# Side-chain changes in a nanobody against a DinB-like protein

A lone tyrosine, following a run of three valines, was the only aromatic residue at the site studied on this bacterial DinB-like domain-containing protein. It lay in a loop flanked by helices bearing several acidic side chains, and the binder was a nanobody. All structures and outcomes here were predicted by computation, and none was measured in an experiment.

Target sequence: MVPYTLAIELTPTTLRRLIDCVHADRYAEALEPDRFTLTEMVAHLADWEDLFLDRMRLAHEAPGSTVVVYDEGERAVEKHYSTRDLQHELDVFENRRRDTMDFLNGLSEEEWSKSFLHPQRGPLTIRDQVTMLLGHDLYHLEQASQYLR

Starting nanobody: QVQLVESGGGLVQAGGSLRLSCAASGRLSSLLAIGWFRQAQGKEREFVATIILSDGRTYYTNSVKGRFTISRDDATNTVYLQMNSLKPEDTAIYYCAAALAIGPDGSLLPNFVNYWGQGTQVTVSS

Computed backbone of the complex, before any changes:
């Protein structure tokens, strides 16, 4: 449990270090036709942080509650990721991850097992959501690292 | 995003009826449910009723079961609350609410409501 929270707490710092090595004229560059640009990826991280935290808060307050499922691509268009300011979205992501850490650090051992209902995946505990968040962070850190070349 | 506009409130004698309307507009496809809350003076907002948008299932708080009916008209994106056999304790501001999540008992949770209407006053005189 503790190792997961320590790891995800560091993601915003790692991401900022990677982005500091990328020229700003590349922020809107798509490395592949159907992939997020760096700006869109950072906006995605900021946007979905609130969604993940809302799901965990719901599991905590009302275990067994059902959440909505979003299509990642449709959400990106709806929320206008392509027109965002990358540095602003990075600040948003850092602040929202801080809110997530505050929430998680307040949980008792038993509360980590509280769950919400995903319509397709079934019950997911707060612990499951944090494990998935760790994988989600690593996936997007790898995407950002491709801009170092 | 989503806008909710209530209408139909007013003054009615005990035993009477009112129908509240909630006109919903905007990006409705992401919502799981629309419902009603009410707030009597000096009290917290109280869940009243839910309708699930995908299949039309309905849920009610115990104090209104058998008296209130929630329904919707998909053609106009309007949700209705038919309130029959009204009692003085039903006096409150009634709020339309839209949510991306529903509780395990079908209720909406006020801290997790994503969109609120402006509210409409219902006053039931004895």
């Amino acid at each position: 449990m503790v190792p997961y929270t320590l790891a995800i707490e560091l993601t915003p710092t790692t991401l900022r270090r990677l982005i500091d090595c990328v020229h700003a004229d590349r922020y809107a560059e798509a490395l592949e036709p159907d992939r997020f640009t760096l700006t869109e990826m950072v906006a995605h991280l900021a946007d979905w942080e609130d969604l993940f935290l809302d799901r965990m808060r719901l599991a905590h307050e009302a275990p067994g509650s059902t959440v909505v499922v979003y299509d990642e691509g449709e959400r990106a268009v709806e929320k206008h990721y392509s027109t965002r300011d990358l540095q602003h979205e990075l600040d948003v992501f850092e602040n929202r991850r801080r809110d997530t850490m505050d929430f998680l650090n307040g949980l008792s051992e038993e509360e980590w097992s509280k769950s919400f209902l995903h319509p397709q995946r079934g019950p997911l505990t707060i612990r499951d959501q944090v494990t998935m968040l760790l994988g989600h962070d690593l996936y997007h850190l790898e995407q950002a690292s491709q801009y170092l070349r | 995003q989503v806008q909710l506009v209530e209408s139909g409130g007013g003054l009615v004698q005990a035993g009477g009826s009112l129908r509240l309307s909630c006109a919903a507009s905007g990006r409705l496809s992401s919502l799981l449910a629309i419902g009603w809350f009410r707030q009597a003076q000096g009290k917290e907002r109280e869940f009243v009723a839910t309708i699930i948008l995908s299949d039309g299932r309905t849920y009610y708080t115990n104090s209104v079961k058998g008296r209130f009916t929630i329904s919707r008209d998909d053609a106009t994106n309007t949700v209705y609350l038919q309130m029959n056999s009204l009692k003085p304790e039903d006096t409150a501001i009634y709020y339309c609410a839209a949510a991306l999540a529903i509780g395990p008992d079908g209720s909406l949770l006020p801290n997790f409501v994503n969109y609120w209407g402006q509210g409409t006053q219902v006053t039931v005189s004895s």

Residues are numbered sequentially along each chain, not by an antibody scheme. In the starting model, Leu100 and Ile102 of the binder's CDR3 loop made backbone hydrogen bonds with the target's Val68 and Thr66, while CDR1 reached from the valines to the target's Glu78. Each trial was made on the best design so far and ranked against it.

Trial 1. Glutamate in place of Ala101, in CDR3, ranked far lower and was dropped. The alanine's methyl group had rested against the target's Leu58, whereas the variant could not be placed on the target with confidence. A longer, charged side chain probably had neither room nor enough water beside that leucine.

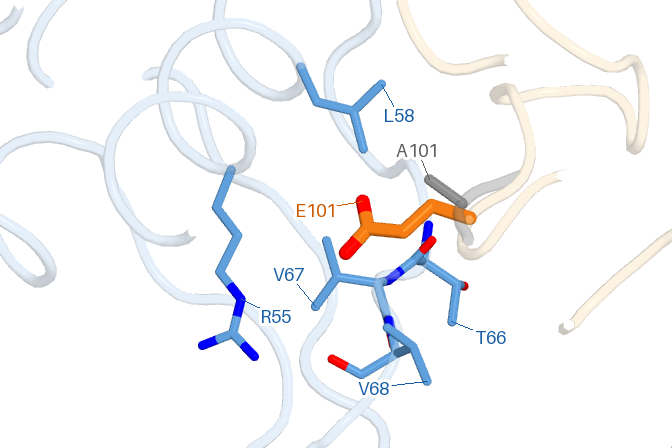
Glutamate (orange) in place of Ala101 (gray), laid onto the earlier pose, with target Arg55, Leu58, Thr66, Val67 and Val68 in blue. In every panel, a dashed line is a polar contact in that particular model; the text goes by what most predictions agree on, which may be fewer bonds.

Trial 2. With glutamine in place of Gly103, in CDR3, the design ranked about the same, and the glycine stayed. Glycine had only grazed the target's Ser65. Glutamine settled against the target's Ala62, but the binder's Leu109 lost its own contact with that alanine, so the gain and the loss may have cancelled.

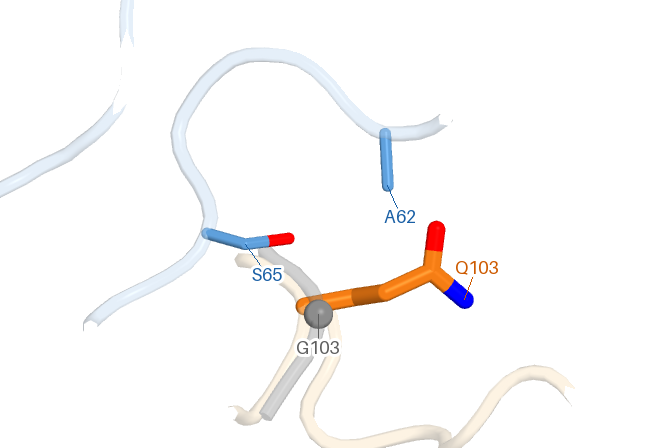
Glutamine in place of Gly103, beside target Ala62 and Ser65.

Trial 3. Tyrosine in place of Ile102, in CDR3, ranked higher and was carried forward. Both residues lay against the target's Thr66 and made a backbone hydrogen bond with it, so the contacts did not explain the gain. A flat ring may have covered the threonine better than a branched side chain did.

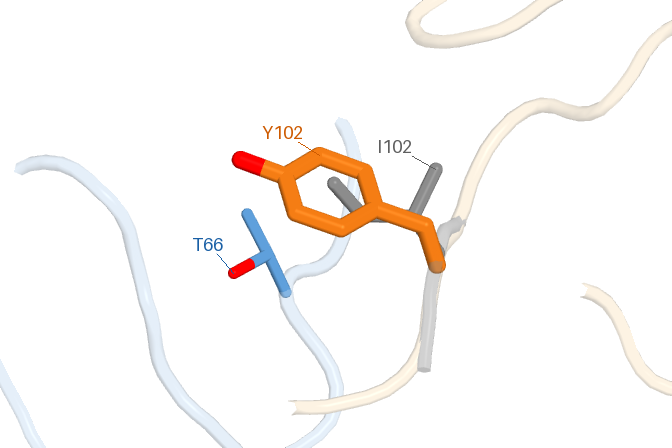
Tyrosine in place of Ile102, beside target Thr66.

Trial 4. Putting threonine in place of Leu32, in CDR1, gave a design that ranked far lower and was set aside. Leucine had spanned the target's Thr66, Val67 and Val68, while the shorter, more polar threonine reached only Val68. Losing that nonpolar cover, with nothing gained elsewhere, was a plausible cause.

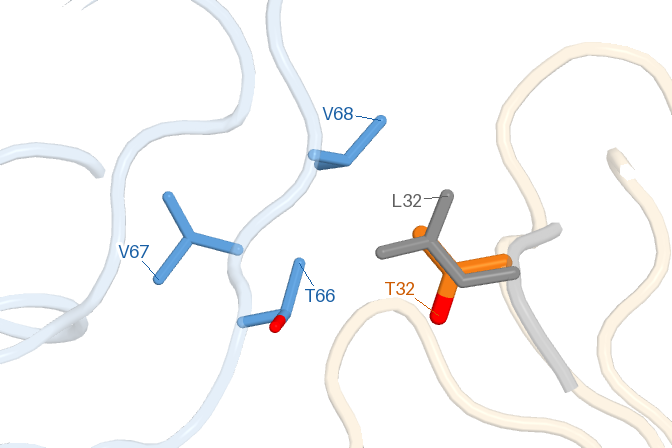
Threonine in place of Leu32, with target Thr66, Val67 and Val68.

Trial 5. Phenylalanine in place of Gly103 ranked far lower, leaving the best design so far unchanged. Where glycine had lightly touched the target's Ser65, the variant had no reliable bound arrangement. Since glutamine had been tolerated, the difficulty was probably the bulk and rigidity of the ring rather than a strict need for glycine.

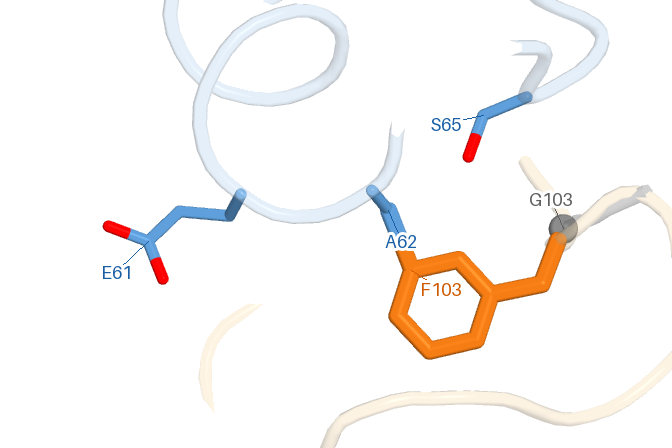
Phenylalanine in place of Gly103, with target Glu61, Ala62 and Ser65.

Trial 6. Phenylalanine in place of Ser30, in CDR1, left the ranking about level and was not kept. Serine had skimmed the target's Val68 and Tyr70. The ring leaned on the target's Tyr70 and Glu78, and the binder's Leu109 picked up a contact with the target's Glu61. These added contacts brought no clear predicted benefit.

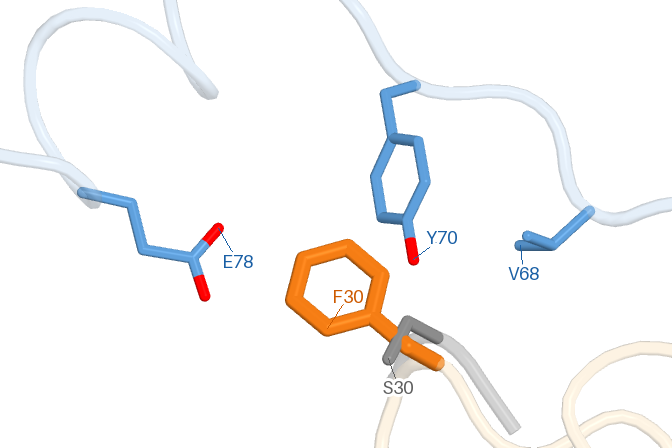
Phenylalanine in place of Ser30, with target Val68, Tyr70 and Glu78.

Trial 7. The design with glutamate in place of Phe112, in CDR3, ranked far lower and was discarded. The ring had lain across Arg57, Leu58 and Glu61 on a target helix, and the variant had no dependable pose. Arginine and glutamate have hydrocarbon stems that can join a leucine in forming a nonpolar surface. A carboxylate probably suited that surface poorly, despite the nearby positive charge.

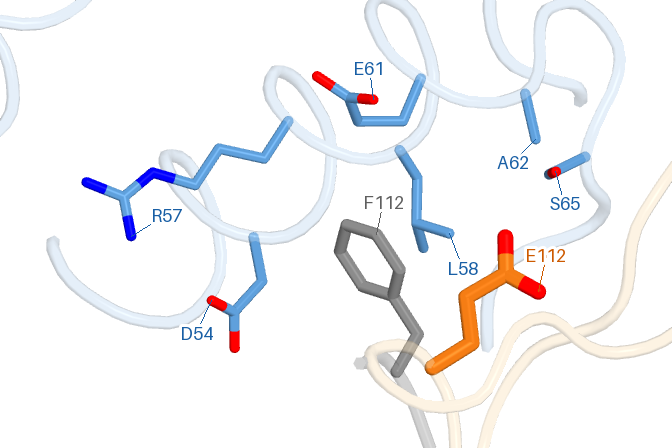
Glutamate in place of Phe112, laid onto the earlier pose, with target Asp54, Arg57, Leu58, Glu61, Ala62 and Ser65.

Trial 8. Leucine in place of Pro104, in CDR3, ranked lower, so the proline remained. Either residue sat against the target's Gly64, and the binder's Leu109 even gained a contact with the target's Glu61. The contacts did not account for the decline, though proline's restricted backbone may have helped hold the loop in shape.

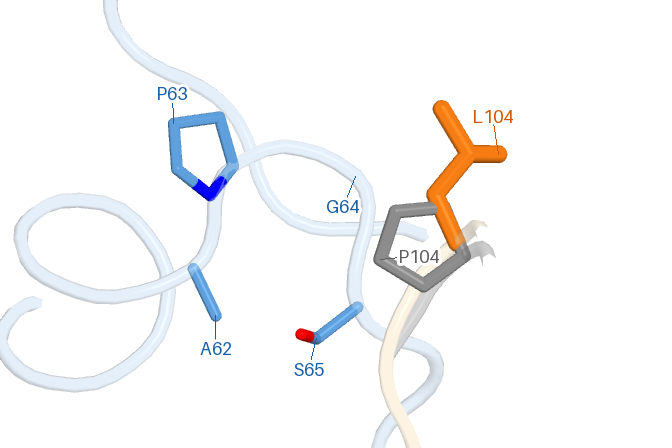
Leucine in place of Pro104, with target Ala62, Pro63, Gly64 and Ser65.

Trial 9. Tyrosine in place of Leu100, tryptophan in place of Pro104 and valine in place of Phe112 together ranked far lower, and none was kept. The original CDR3 residues had met the target at Val68, at Gly64 and around Leu58, respectively. No trustworthy pose emerged for the variant. With so much of the interface altered at once, no single change could be blamed.

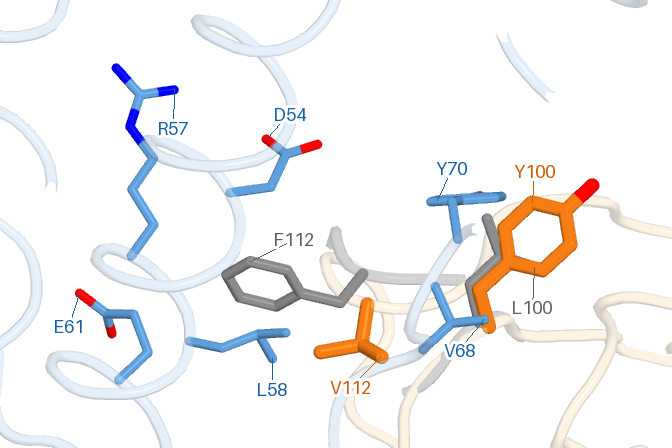
Tyrosine in place of Leu100 and valine in place of Phe112, laid onto the earlier pose, with target Asp54, Arg57, Leu58, Glu61, Val68 and Tyr70.

Trial 10. Aspartate in place of Arg27, in CDR1, ranked much the same, and the arginine was retained. Arginine had rested on the target's Glu78 and formed a salt bridge with it, while aspartate put a like charge nearby. The indifference to this reversal suggested that the pair contributed little, perhaps because water screened the charges.

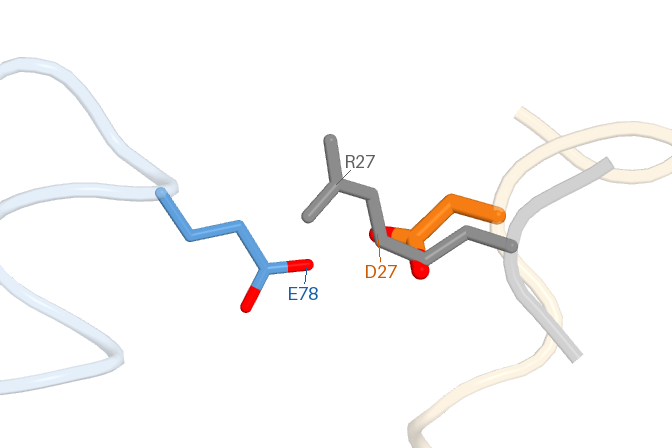
Aspartate in place of Arg27, near target Glu78.

Trial 11. With proline in place of Leu100, the variant ranked higher and became the best design so far. Proline preserved both the backbone hydrogen bond and the packing with the target's Val68, so the contacts offered no explanation. Proline cannot donate a backbone hydrogen bond, but its carbonyl can accept one, and its ring may have steadied CDR3 in a suitable shape.

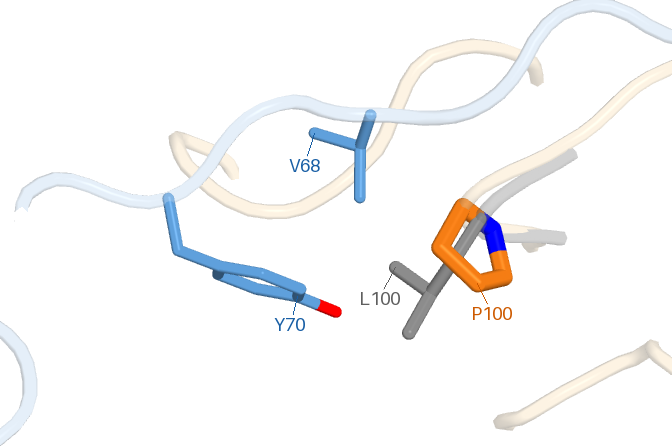
Proline in place of Leu100, with target Val68 and Tyr70.

Trial 12. Combining phenylalanine in place of Ser30, methionine in place of Ile34 and histidine in place of Asn114 made no clear difference to the ranking, and the set was not adopted. Serine by then rested on the target's Tyr70, and the ring extended that contact to Glu74, Arg75 and Glu78. Position 34 in CDR1 had no lasting target contact before or after, while position 114 in CDR3 went from none to brushing the target's Asp54. A wider footprint again brought no advantage.

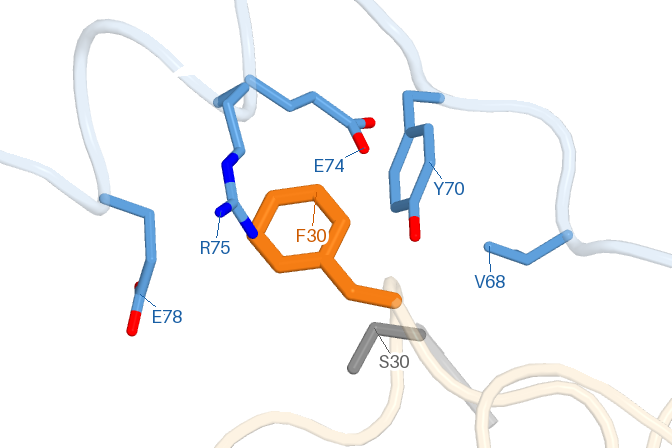
Phenylalanine in place of Ser30, with target Val68, Tyr70, Glu74, Arg75 and Glu78.

Trial 13. Phenylalanine in place of Ser30, lysine in place of Leu31 and proline in place of Leu32 ranked higher as a set, and all were carried forward. The ring lay on the target's Val68 as well as Tyr70. Lysine grazed Val68, where Leu31 had made no steady contact, and proline kept only a light touch on Val68 from Leu32's broad cover. The binder's Pro100 also lost its packing on that valine. In exchange, the binder's unchanged Ser29 gained a backbone hydrogen bond with the target's Asp71 and settled against Glu74 and Arg75. CDR1 seemed to have reseated itself, which could explain why Leu32 was dispensable here, although no single change could be credited.

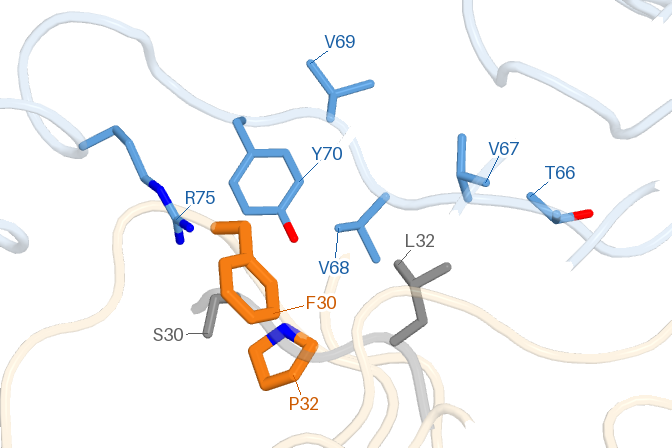
Phenylalanine in place of Ser30 and proline in place of Leu32, with target Thr66, Val67, Val68, Val69, Tyr70 and Arg75.

Trial 14. Glutamate in place of Phe112, tried on the updated design, ranked far lower and was dropped. The ring had still covered the target's Arg57, Leu58 and Glu61, and once more the variant could not be confidently positioned. The intervening gains apparently could not make up for an acid at this spot.

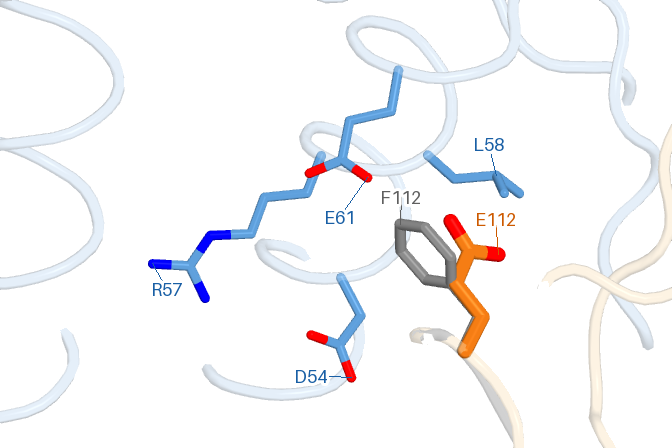
Glutamate in place of Phe112, laid onto the earlier pose, with target Asp54, Arg57, Leu58 and Glu61.

Trial 15. Glycine in place of Leu28, in CDR1, ranked far lower, and the leucine stayed. Both residues made only glancing contact with the target's Glu78. Next door, however, the binder's Ser29 lost its backbone bond to the target's Asp71 and its contact with Arg75, while gaining a hydrogen bond to Glu74. Flexible glycine may have loosened the loop shape that positioned the serine.

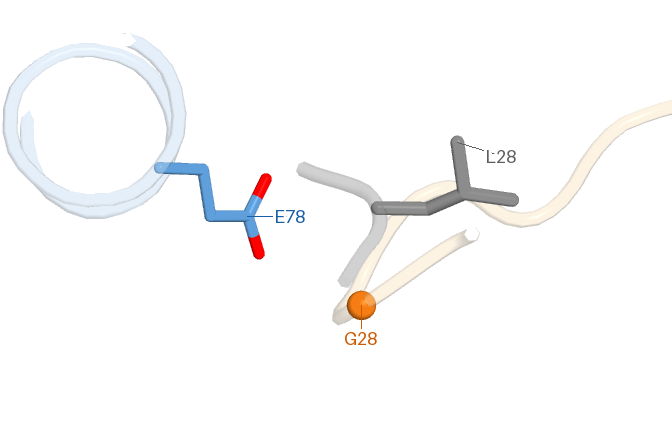
Glycine in place of Leu28, near target Glu78.

The best design overall came from trial 13 and ranked far higher than the start. It carried phenylalanine in place of Ser30, lysine in place of Leu31, prolines in place of Leu32 and Leu100, and tyrosine in place of Ile102. Its interface was predicted with confidence.

Final nanobody: QVQLVESGGGLVQAGGSLRLSCAASGRLSFKPAIGWFRQAQGKEREFVATIILSDGRTYYTNSVKGRFTISRDDATNTVYLQMNSLKPEDTAIYYCAAAPAYGPDGSLLPNFVNYWGQGTQVTVSS

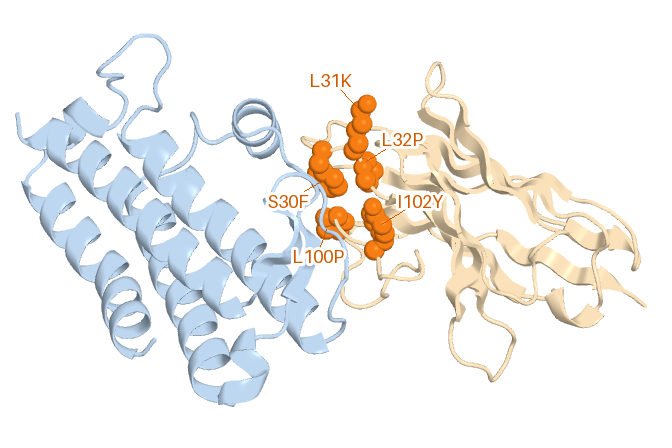
The whole final complex, with the target pale blue, the binder pale orange and the side chains that differ from the start as orange spheres.

Against this target, the predictions favored a binder that paired its backbone with the target's loop: Tyr102 with target Thr66, Pro100 with target Val68, and Ser29 with target Asp71. In CDR3, they preferred proline to leucine at 100 and 104, and tyrosine to isoleucine at 102. They also favored small, nonpolar Ala101 beside the target's Leu58 and Val67, and aromatic Phe112 across its Arg57, Leu58 and Glu61. In CDR1, they favored Phe30, Lys31 and Pro32 as a group, with the ring on the target's Val68 and Tyr70 and with Leu28 retained.

The predictions counted against glutamate at binder positions 101 and 112, a bulky ring at 103, glycine at 28, and threonine as a lone change at 32. They were largely indifferent to the charge at 27, and extra contacts alone did not lift a design. What they appeared to favor most was nonpolar cover around the target's Leu58 and loops shaped to meet the target backbone to backbone.